Q: What surface does this nanobody cover on general secretion pathway protein GspF?

Target: MYSVQPKTAEEYVRLVEQALIEIDELRACFEFDMEDAGGQLGYLEPLEQGLKELRASMADGSYHFENRDLAFMEIANKYKSQLPFAHLLAVINHTHRNGLAVDEA

Starting binder: QVQLVESGGGLVQAGGSLRLSCAASGSILRDNQMGWYRQAPGKQRELVAAIYYEGLPTYADSVKGRFTISRDNAKNTVYLQMNSLKPGDTAVYYCNLVLFGKRSRTQYWGQGTQVTVSS

This is the structural model for those sequences.
């Protein structure tokens, strides 16, 4: 398992942007290779909206760290086996709860 | 202590251009964001553009394609190039600096510079 804990606010924002890219790529894969079953991709919309809201809050100065899960983590956990980037979402949420991985020495 | 000094505002005709500058002085952590907010009379202050130390930018939708934010880290200075200006861009523009800690942030604001776009 490979995961990188962000040490700066900029690194953290780039992880959120990468998660949004991964959602777009997953949608493109399904549209190309699979029947549109309607409900099978429905969970991606609230997941994407949550990540977009997080990204916006980081830009406009309203974001703050809290020792509680981001709201979209309920969806991420429920559909973990279908998400090739589930570890990325876990890193984003861990950082939300614990803050940036600032070196201690 | 951190101080922010803005310059470059003024009066310009619609379709014209202005370039704002903001120089930061003092003790500035590398993990920071600089940017501009604006406030028109009777409206809330809104983000215009921001840029992180290593160059990751954000733009408000209303300015994308017309405004460009950039920074010179050697001078601790952020720039906003404003092209194709519209009367709706008229506002006081405020420089903003955010310093990031492990779980915290500290904000500093400039005094504001007036931008007026006449039709």
């Amino acid at each position: 398992m490979y995961s990188v804990q962000p040490k700066t606010a900029e690194e953290y924002v780039r992880l959120v942007e990468q998660a949004l890219i991964e959602i777009d790529e997953l949608r493109a894969c399904f549209e190309f290779d699979m029947e549109d079953a309607g409900g099978q991709l429905g969970y991606l919309e609230p997941l994407e909206q949550g990540l977009k809201e997080l990204r916006a809050s980081m830009a406009d100065g309203s974001y703050h760290f809290e020792n509680r899960d981001l709201a979209f983590m309920e969806i991420a956990n429920k559909y973990k086996s279908q998400l090739p980037f589930a570890h990325l979402l876990a890193v984003i949420n861990h950082t939300h709860r614990n803050g940036l991985a600032v070196d201690e020495a | 202590q951190v101080q922010l000094v803005e310059s470059g505002g003024g009066l310009v005709q619609a379709g014209g251009s202005l370039r704002l500058s903001c120089a930061a002085s003092g003790s500035i952590l590398r993990d920071n964001q600089m940017g501009w907010y604006r406030q028109a009379p009777g409206k809330q202050r809104e983000l215009v553009a921001a840029i992180y130390y290593e160059g990751l930018p954000t733009y408000a939708d209303s300015v994308k394609g017309r405004f460009t934010i950039s920074r010179d880290n050697a001078k601790n200075t952020v720039y906003l190039q404003m092209n194709s200006l519209k009367p709706g861009d008229t506002a006081v523009y405020y420089c903003n600096l955010v310093l990031f800690g492990k779980r915290s942030r500290t904000q500093y604001w400039g005094q504001g510079t007036q931008v007026t776009v006449s039709s």

A: It covers the target's helical face from A9 to E17, the stretch from R55 to G61, and the region from R97 to V102. All structures and binding changes here are computed, not measured.

Q: What does the mutant D31Y, G55T, T58E do? Binder D31 touches target T8 and hydrogen-bonds to A9's backbone, while G55 and T58 bond to target E10 and R55, respectively.

A: Predicted binding is greatly reduced, with no reliable pose. Larger side chains may crowd the site, but no single mutation can be blamed.

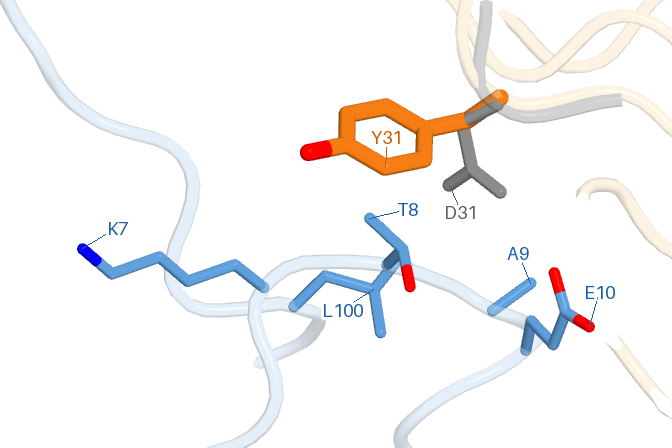
D31Y near target T8 and A9, with the old side chain gray, the new one orange and target residues blue. Throughout, dashed lines are the polar contacts of just the one model drawn; the discussion ignores those that don't recur across predictions.

Q: And Y52N, G55R, K102R? Y52 lies against target A9, E10 and V13, G55 bonds to target E10, and K102 to the backbone of target L100.

A: This scores far below the start. No dependable pose emerges; losing the aromatic ring at 52 is one possible cause.

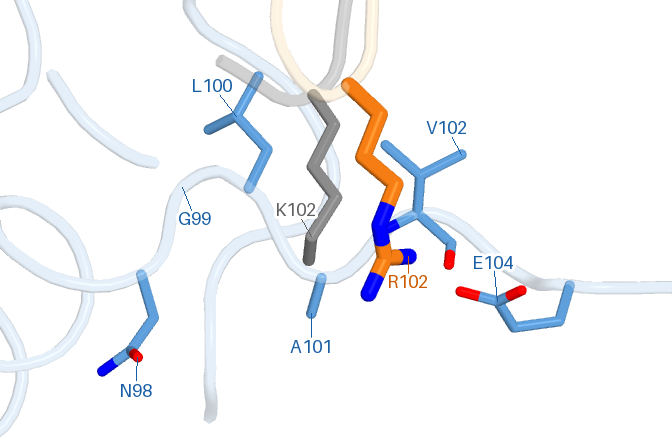
K102R near target G99, L100 and V102.

Q: What about L56G with T58V? L56 spans target E10, V13, R14 and E17, and T58 bonds to target R55.

A: The pair is predicted to be very harmful. Its placement is uncertain, but glycine removes a broad packing surface and valine lacks threonine's hydroxyl.

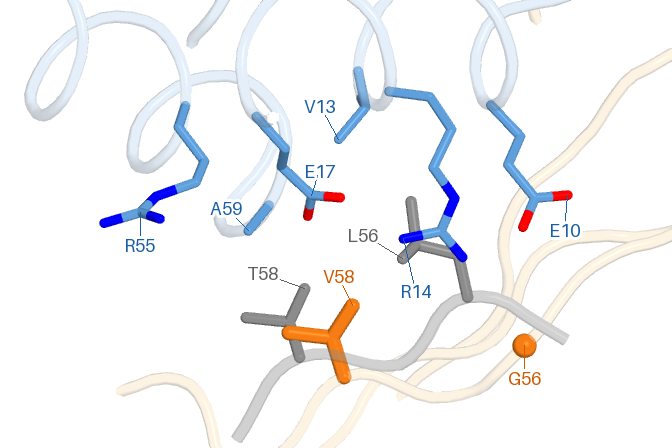
L56G and T58V near target V13, R14 and R55.

Q: And D31H alone, at the contact with target T8 and A9?

A: It is computed to be strongly unfavorable, without a trustworthy pose. A small, negative aspartate probably suits the backbone amides at the start of this helix better than a ring does.

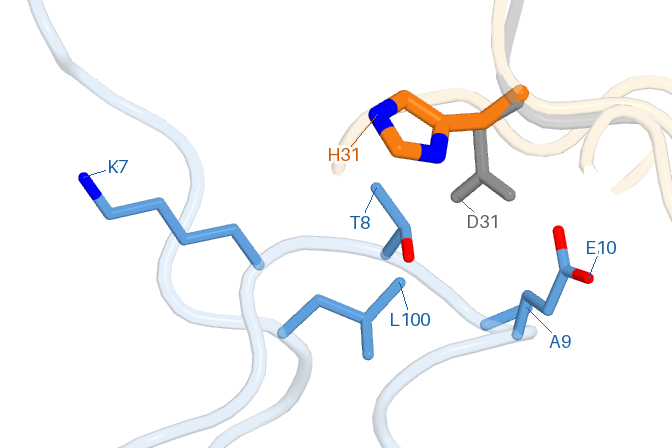
D31H near target T8 and A9.

Q: How about Y52H, G101M, R103Y? Y52 rests on that helix, G101 grazes target L100, and R103 bonds to target R97's backbone and touches N98.

A: Predicted binding is sharply reduced. The pose is unresolved, so the contacts cannot separate the three effects.

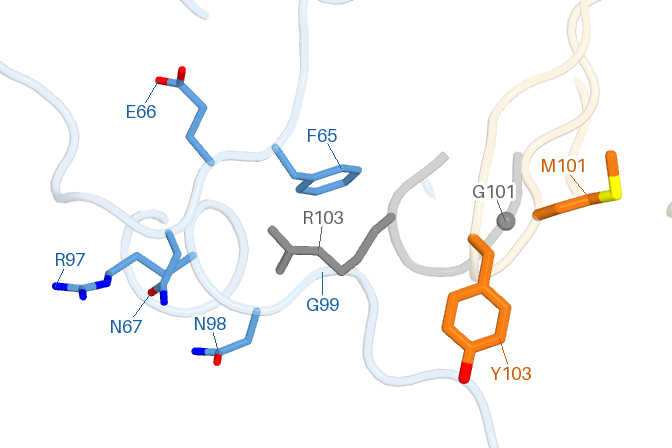
R103Y and G101M near target R97, N98 and G99.

Q: And Y52L, G101S, R105L? Besides the same two positions, this alters R105, which bonds to target G61's backbone.

A: The mutant scores far below the start and has no clear placement. Losing the ring at 52 may matter again.

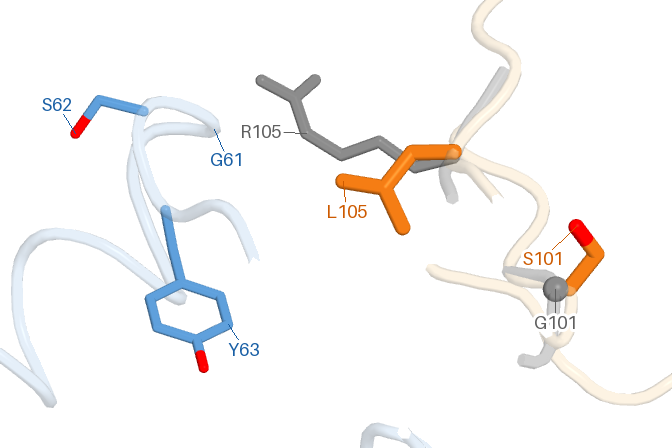
R105L and G101S near target G61 and Y63.

Q: What does F100H do? Binder F100 rests against target A9.

A: It is predicted to be very harmful. No firm pose results, but alanine's methyl group plausibly prefers a nonpolar partner to histidine.

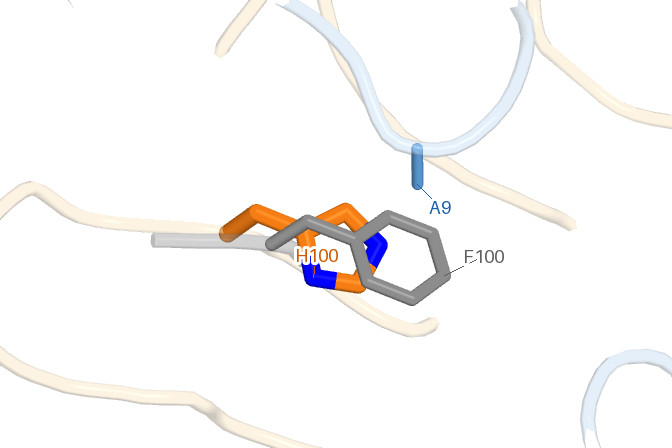
F100H beside target A9.

Q: And R105I alone, replacing the arginine that bonds to target G61?

A: Predicted binding is improved, and this becomes the working design. I105 sits against target Y63 and F65, while binder Q107 picks up a bond to G61's backbone. The gain likely comes from adding hydrophobic packing while keeping that backbone satisfied.

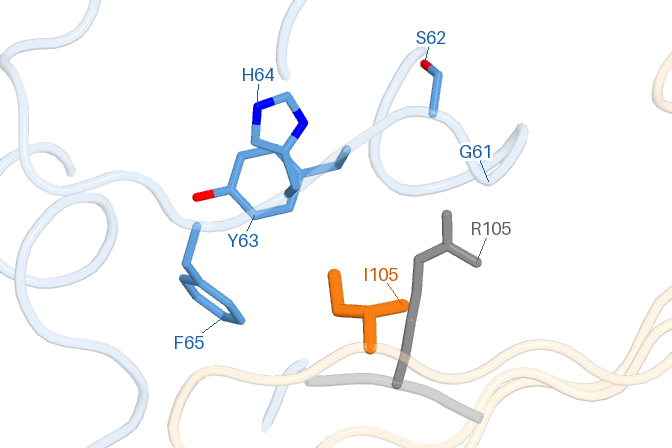
R105I near target G61, Y63 and F65.

Q: What about T58Y? T58 bonds to target R55 and touches A59.

A: Predicted binding is essentially unchanged, so T58 stays. Tyrosine leans on both target residues, perhaps making up for the lost hydrogen bond.

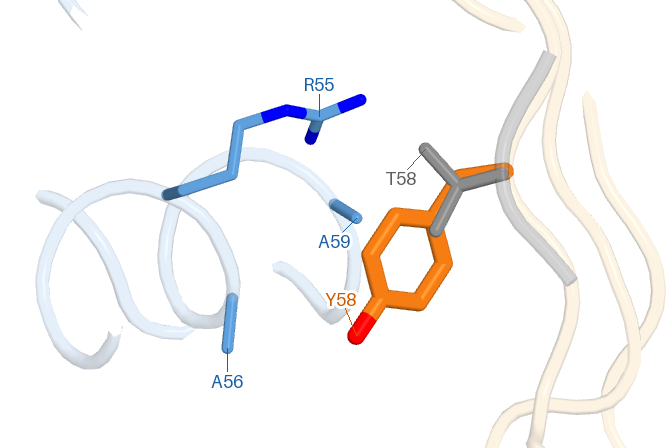
T58Y near target R55 and A59.

Q: And D31I with T58D, where the old residues bond to target A9 and R55?

A: Together they are computed to be highly unfavorable, leaving no reliable pose. Isoleucine cannot make aspartate's side-chain bond, though T58D may also contribute.

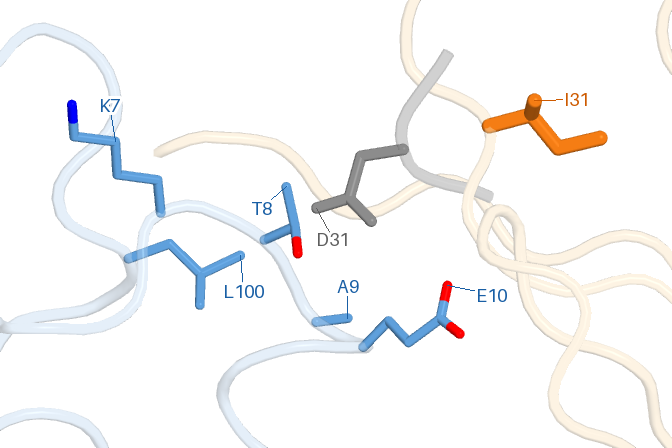
D31I near target T8 and A9.

Q: How do Y52W, E54Q and G55N fare? In the working design, Y52 also bonds to target M58's backbone. E54 has a backbone bond with target E10, which G55 only brushes.

A: They score far below the working design. The pose is uncertain; tryptophan may be too large, or the turn may need glycine's flexibility.

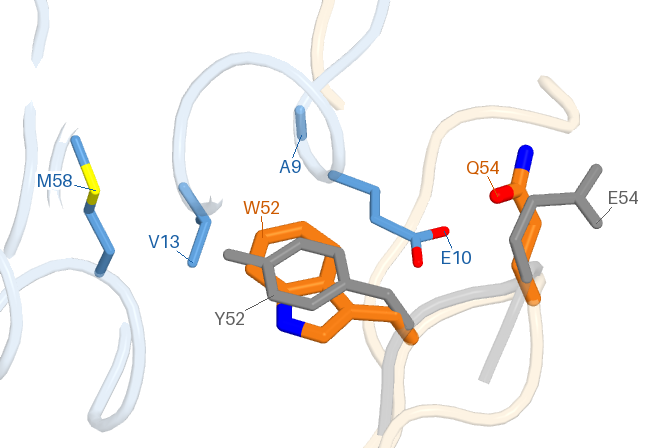
Y52W and E54Q near target E10, V13 and M58.

Q: And Y52L, G55Y, L56F? All three old residues meet target E10, and Y52 and L56 also cover target V13.

A: Predicted binding is greatly reduced, with no settled pose. Reshaping so much of CDR2 probably spoils its fit to the helix.

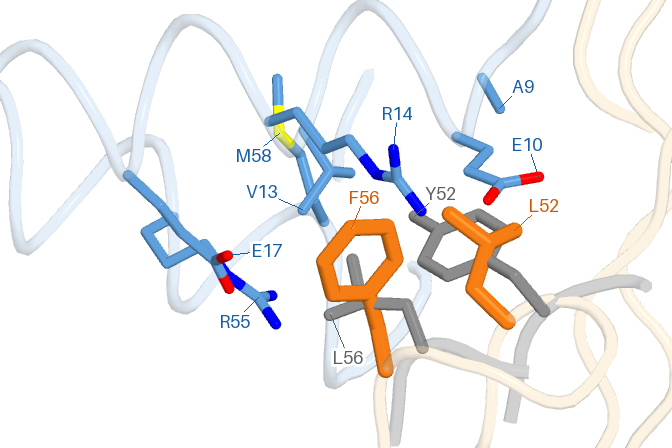
L56F and Y52L near target E10, V13 and R14.

Q: What of D31E with S104L? D31 bonds to target A9, and S104 lightly touches target F65.

A: The pair is predicted to be very harmful and cannot be placed reliably. Glutamate keeps the charge but may be too long, although S104L could equally be responsible.

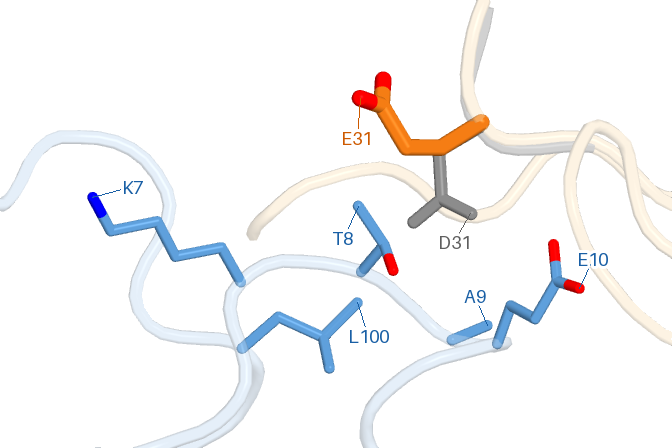
D31E near target T8 and A9.

Q: And Q33L with Y52F? Both old residues bond to target M58's backbone.

A: This is predicted to be harmless but no better, so it is not kept. F52 still covers target A9, E10 and V13, while L33 skims target M58 and A59. Both bonds vanish, suggesting that the ring at 52 matters more than its hydroxyl.

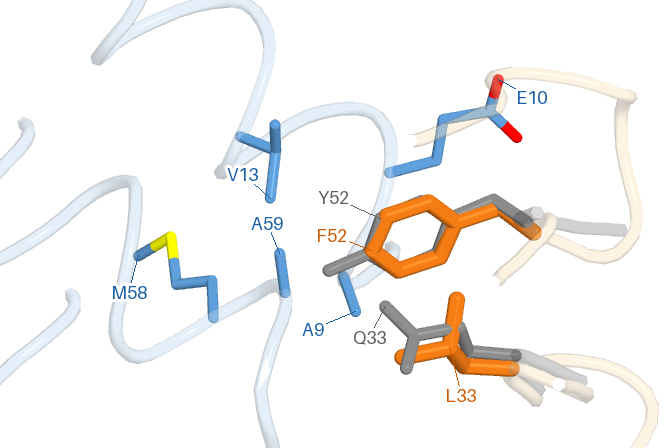
Y52F and Q33L near target V13, M58 and A59.

Q: What about V98I with R103K? Binder V98 has no steady contact, while R103 bonds to target R97 and touches N98.

A: The mutant scores above the working design and replaces it. I98 just reaches target G61, and K103 keeps the N98 contact without the R97 bond. Binder Q33 now touches target A59 and bonds to its backbone. A closer fit there may explain the gain, but neither mutation is isolated.

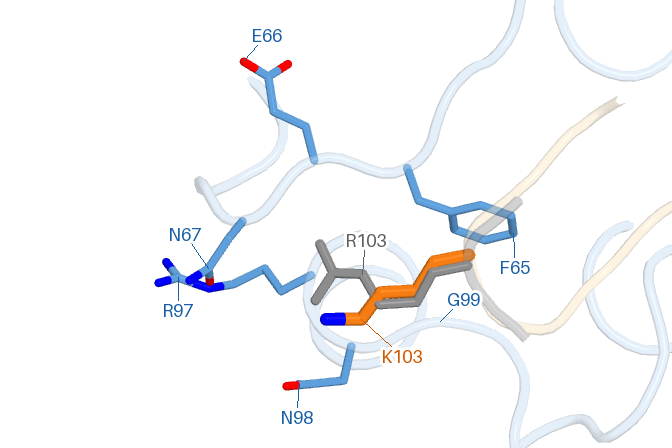
R103K near target R97 and N98.

Q: And K103T, where lysine lies against target N98?

A: It is computed to be strongly unfavorable, with no dependable pose. Lysine and arginine are both accepted, so length, positive charge or both seem important.

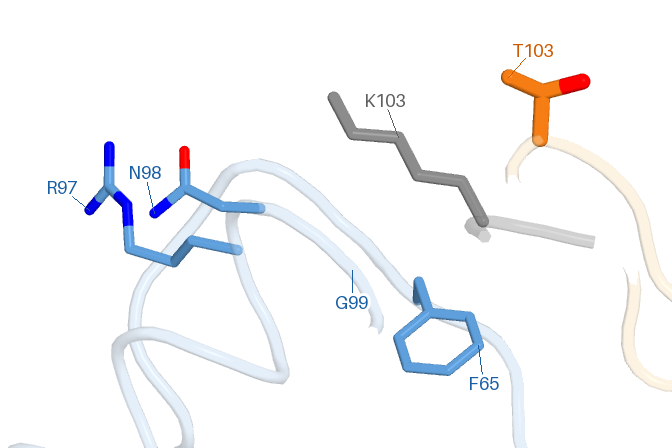
K103T near target R97 and N98.

Q: What does T58Y do in this background? T58 still contacts target R55 and A59.

A: Again predicted binding is about unchanged, and T58 stays. The ring touches target R55, A56 and A59, apparently an even trade for the hydrogen bond.

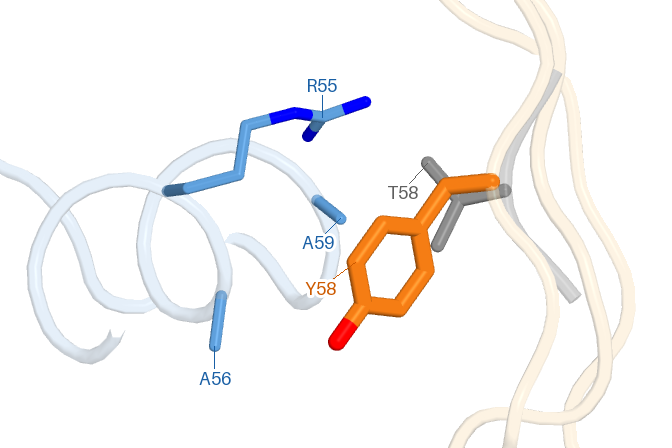
T58Y near target R55, A56 and A59.

Q: And Y52F, I98L, K103R? Y52 covers the helix and bonds to target M58, I98 grazes target G61, and K103 touches target N98.

A: The combination is predicted to be helpful and becomes the working design. F52 keeps the helix contacts without the M58 bond, L98 settles against target G61, and R103 regains the bond to target R97. Binder Q33 loses its packing on target A59, and Q107 its bond to G61. The new contacts may outweigh these losses, though no mutation earns credit alone.

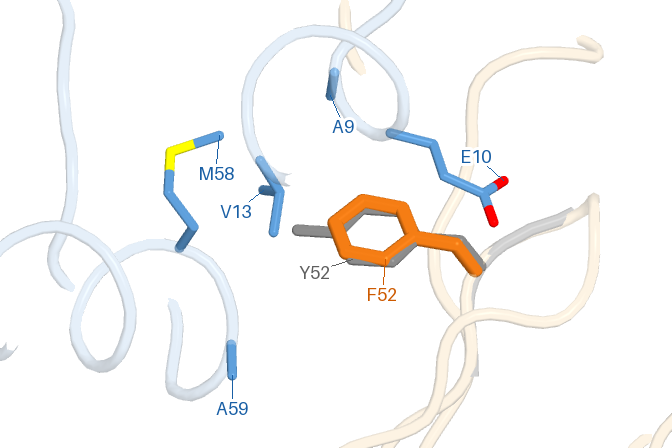
Y52F near target A9, E10 and V13.

Q: What about I105M? I105 rests against target Y63 and F65.

A: Predicted binding is reduced, so I105 stays. Methionine touches target G61 instead of the two rings, and binder L56 loses contact with target E17. Compact, branched isoleucine probably fits the aromatic patch better than a flexible chain.

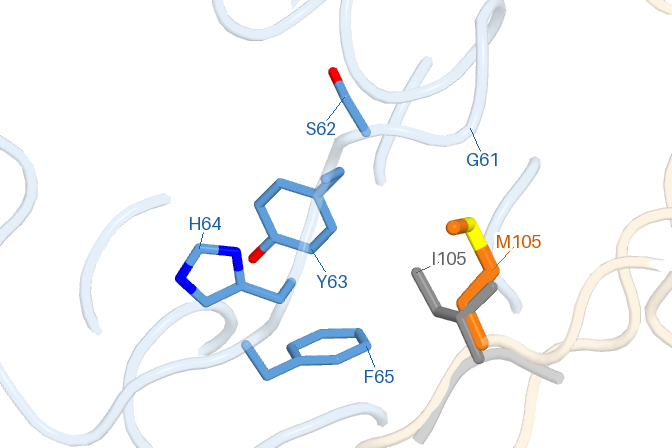
I105M near target G61, Y63 and F65.

Q: Which design is best overall?

A: The one carrying Y52F, V98L and R105I, whose predicted binding is greatly improved over the start, with a confidently modelled interface.

Final binder: QVQLVESGGGLVQAGGSLRLSCAASGSILRDNQMGWYRQAPGKQRELVAAIFYEGLPTYADSVKGRFTISRDNAKNTVYLQMNSLKPGDTAVYYCNLLLFGKRSITQYWGQGTQVTVSS

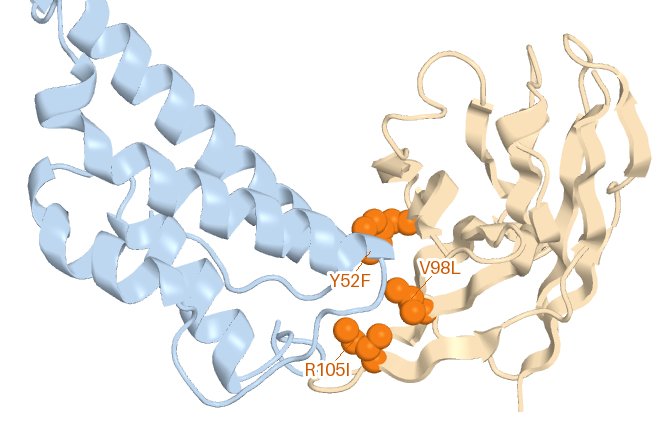
The final complex, with the target pale blue, the binder pale orange and side chains that differ from the start as orange spheres.

Q: What does this target want from a binder?

A: Along the target helix from A9 to E17, the predictions favor binder aspartate at 31, phenylalanine or tyrosine at 52, and phenylalanine at 100. Binder G55 and L56 also look worth keeping, though they only change in combined mutants.

Elsewhere, they favor isoleucine at 105 against target Y63 and F65, and a long, positive side chain at 103 beside target R97 and N98. Leucine at 98 fits by target G61, and position 58 accepts threonine or tyrosine.

They argue against histidine at 31 or 100, threonine at 103 and methionine at 105, and, less directly, against other replacements at 31 or extensive reshaping of CDR2.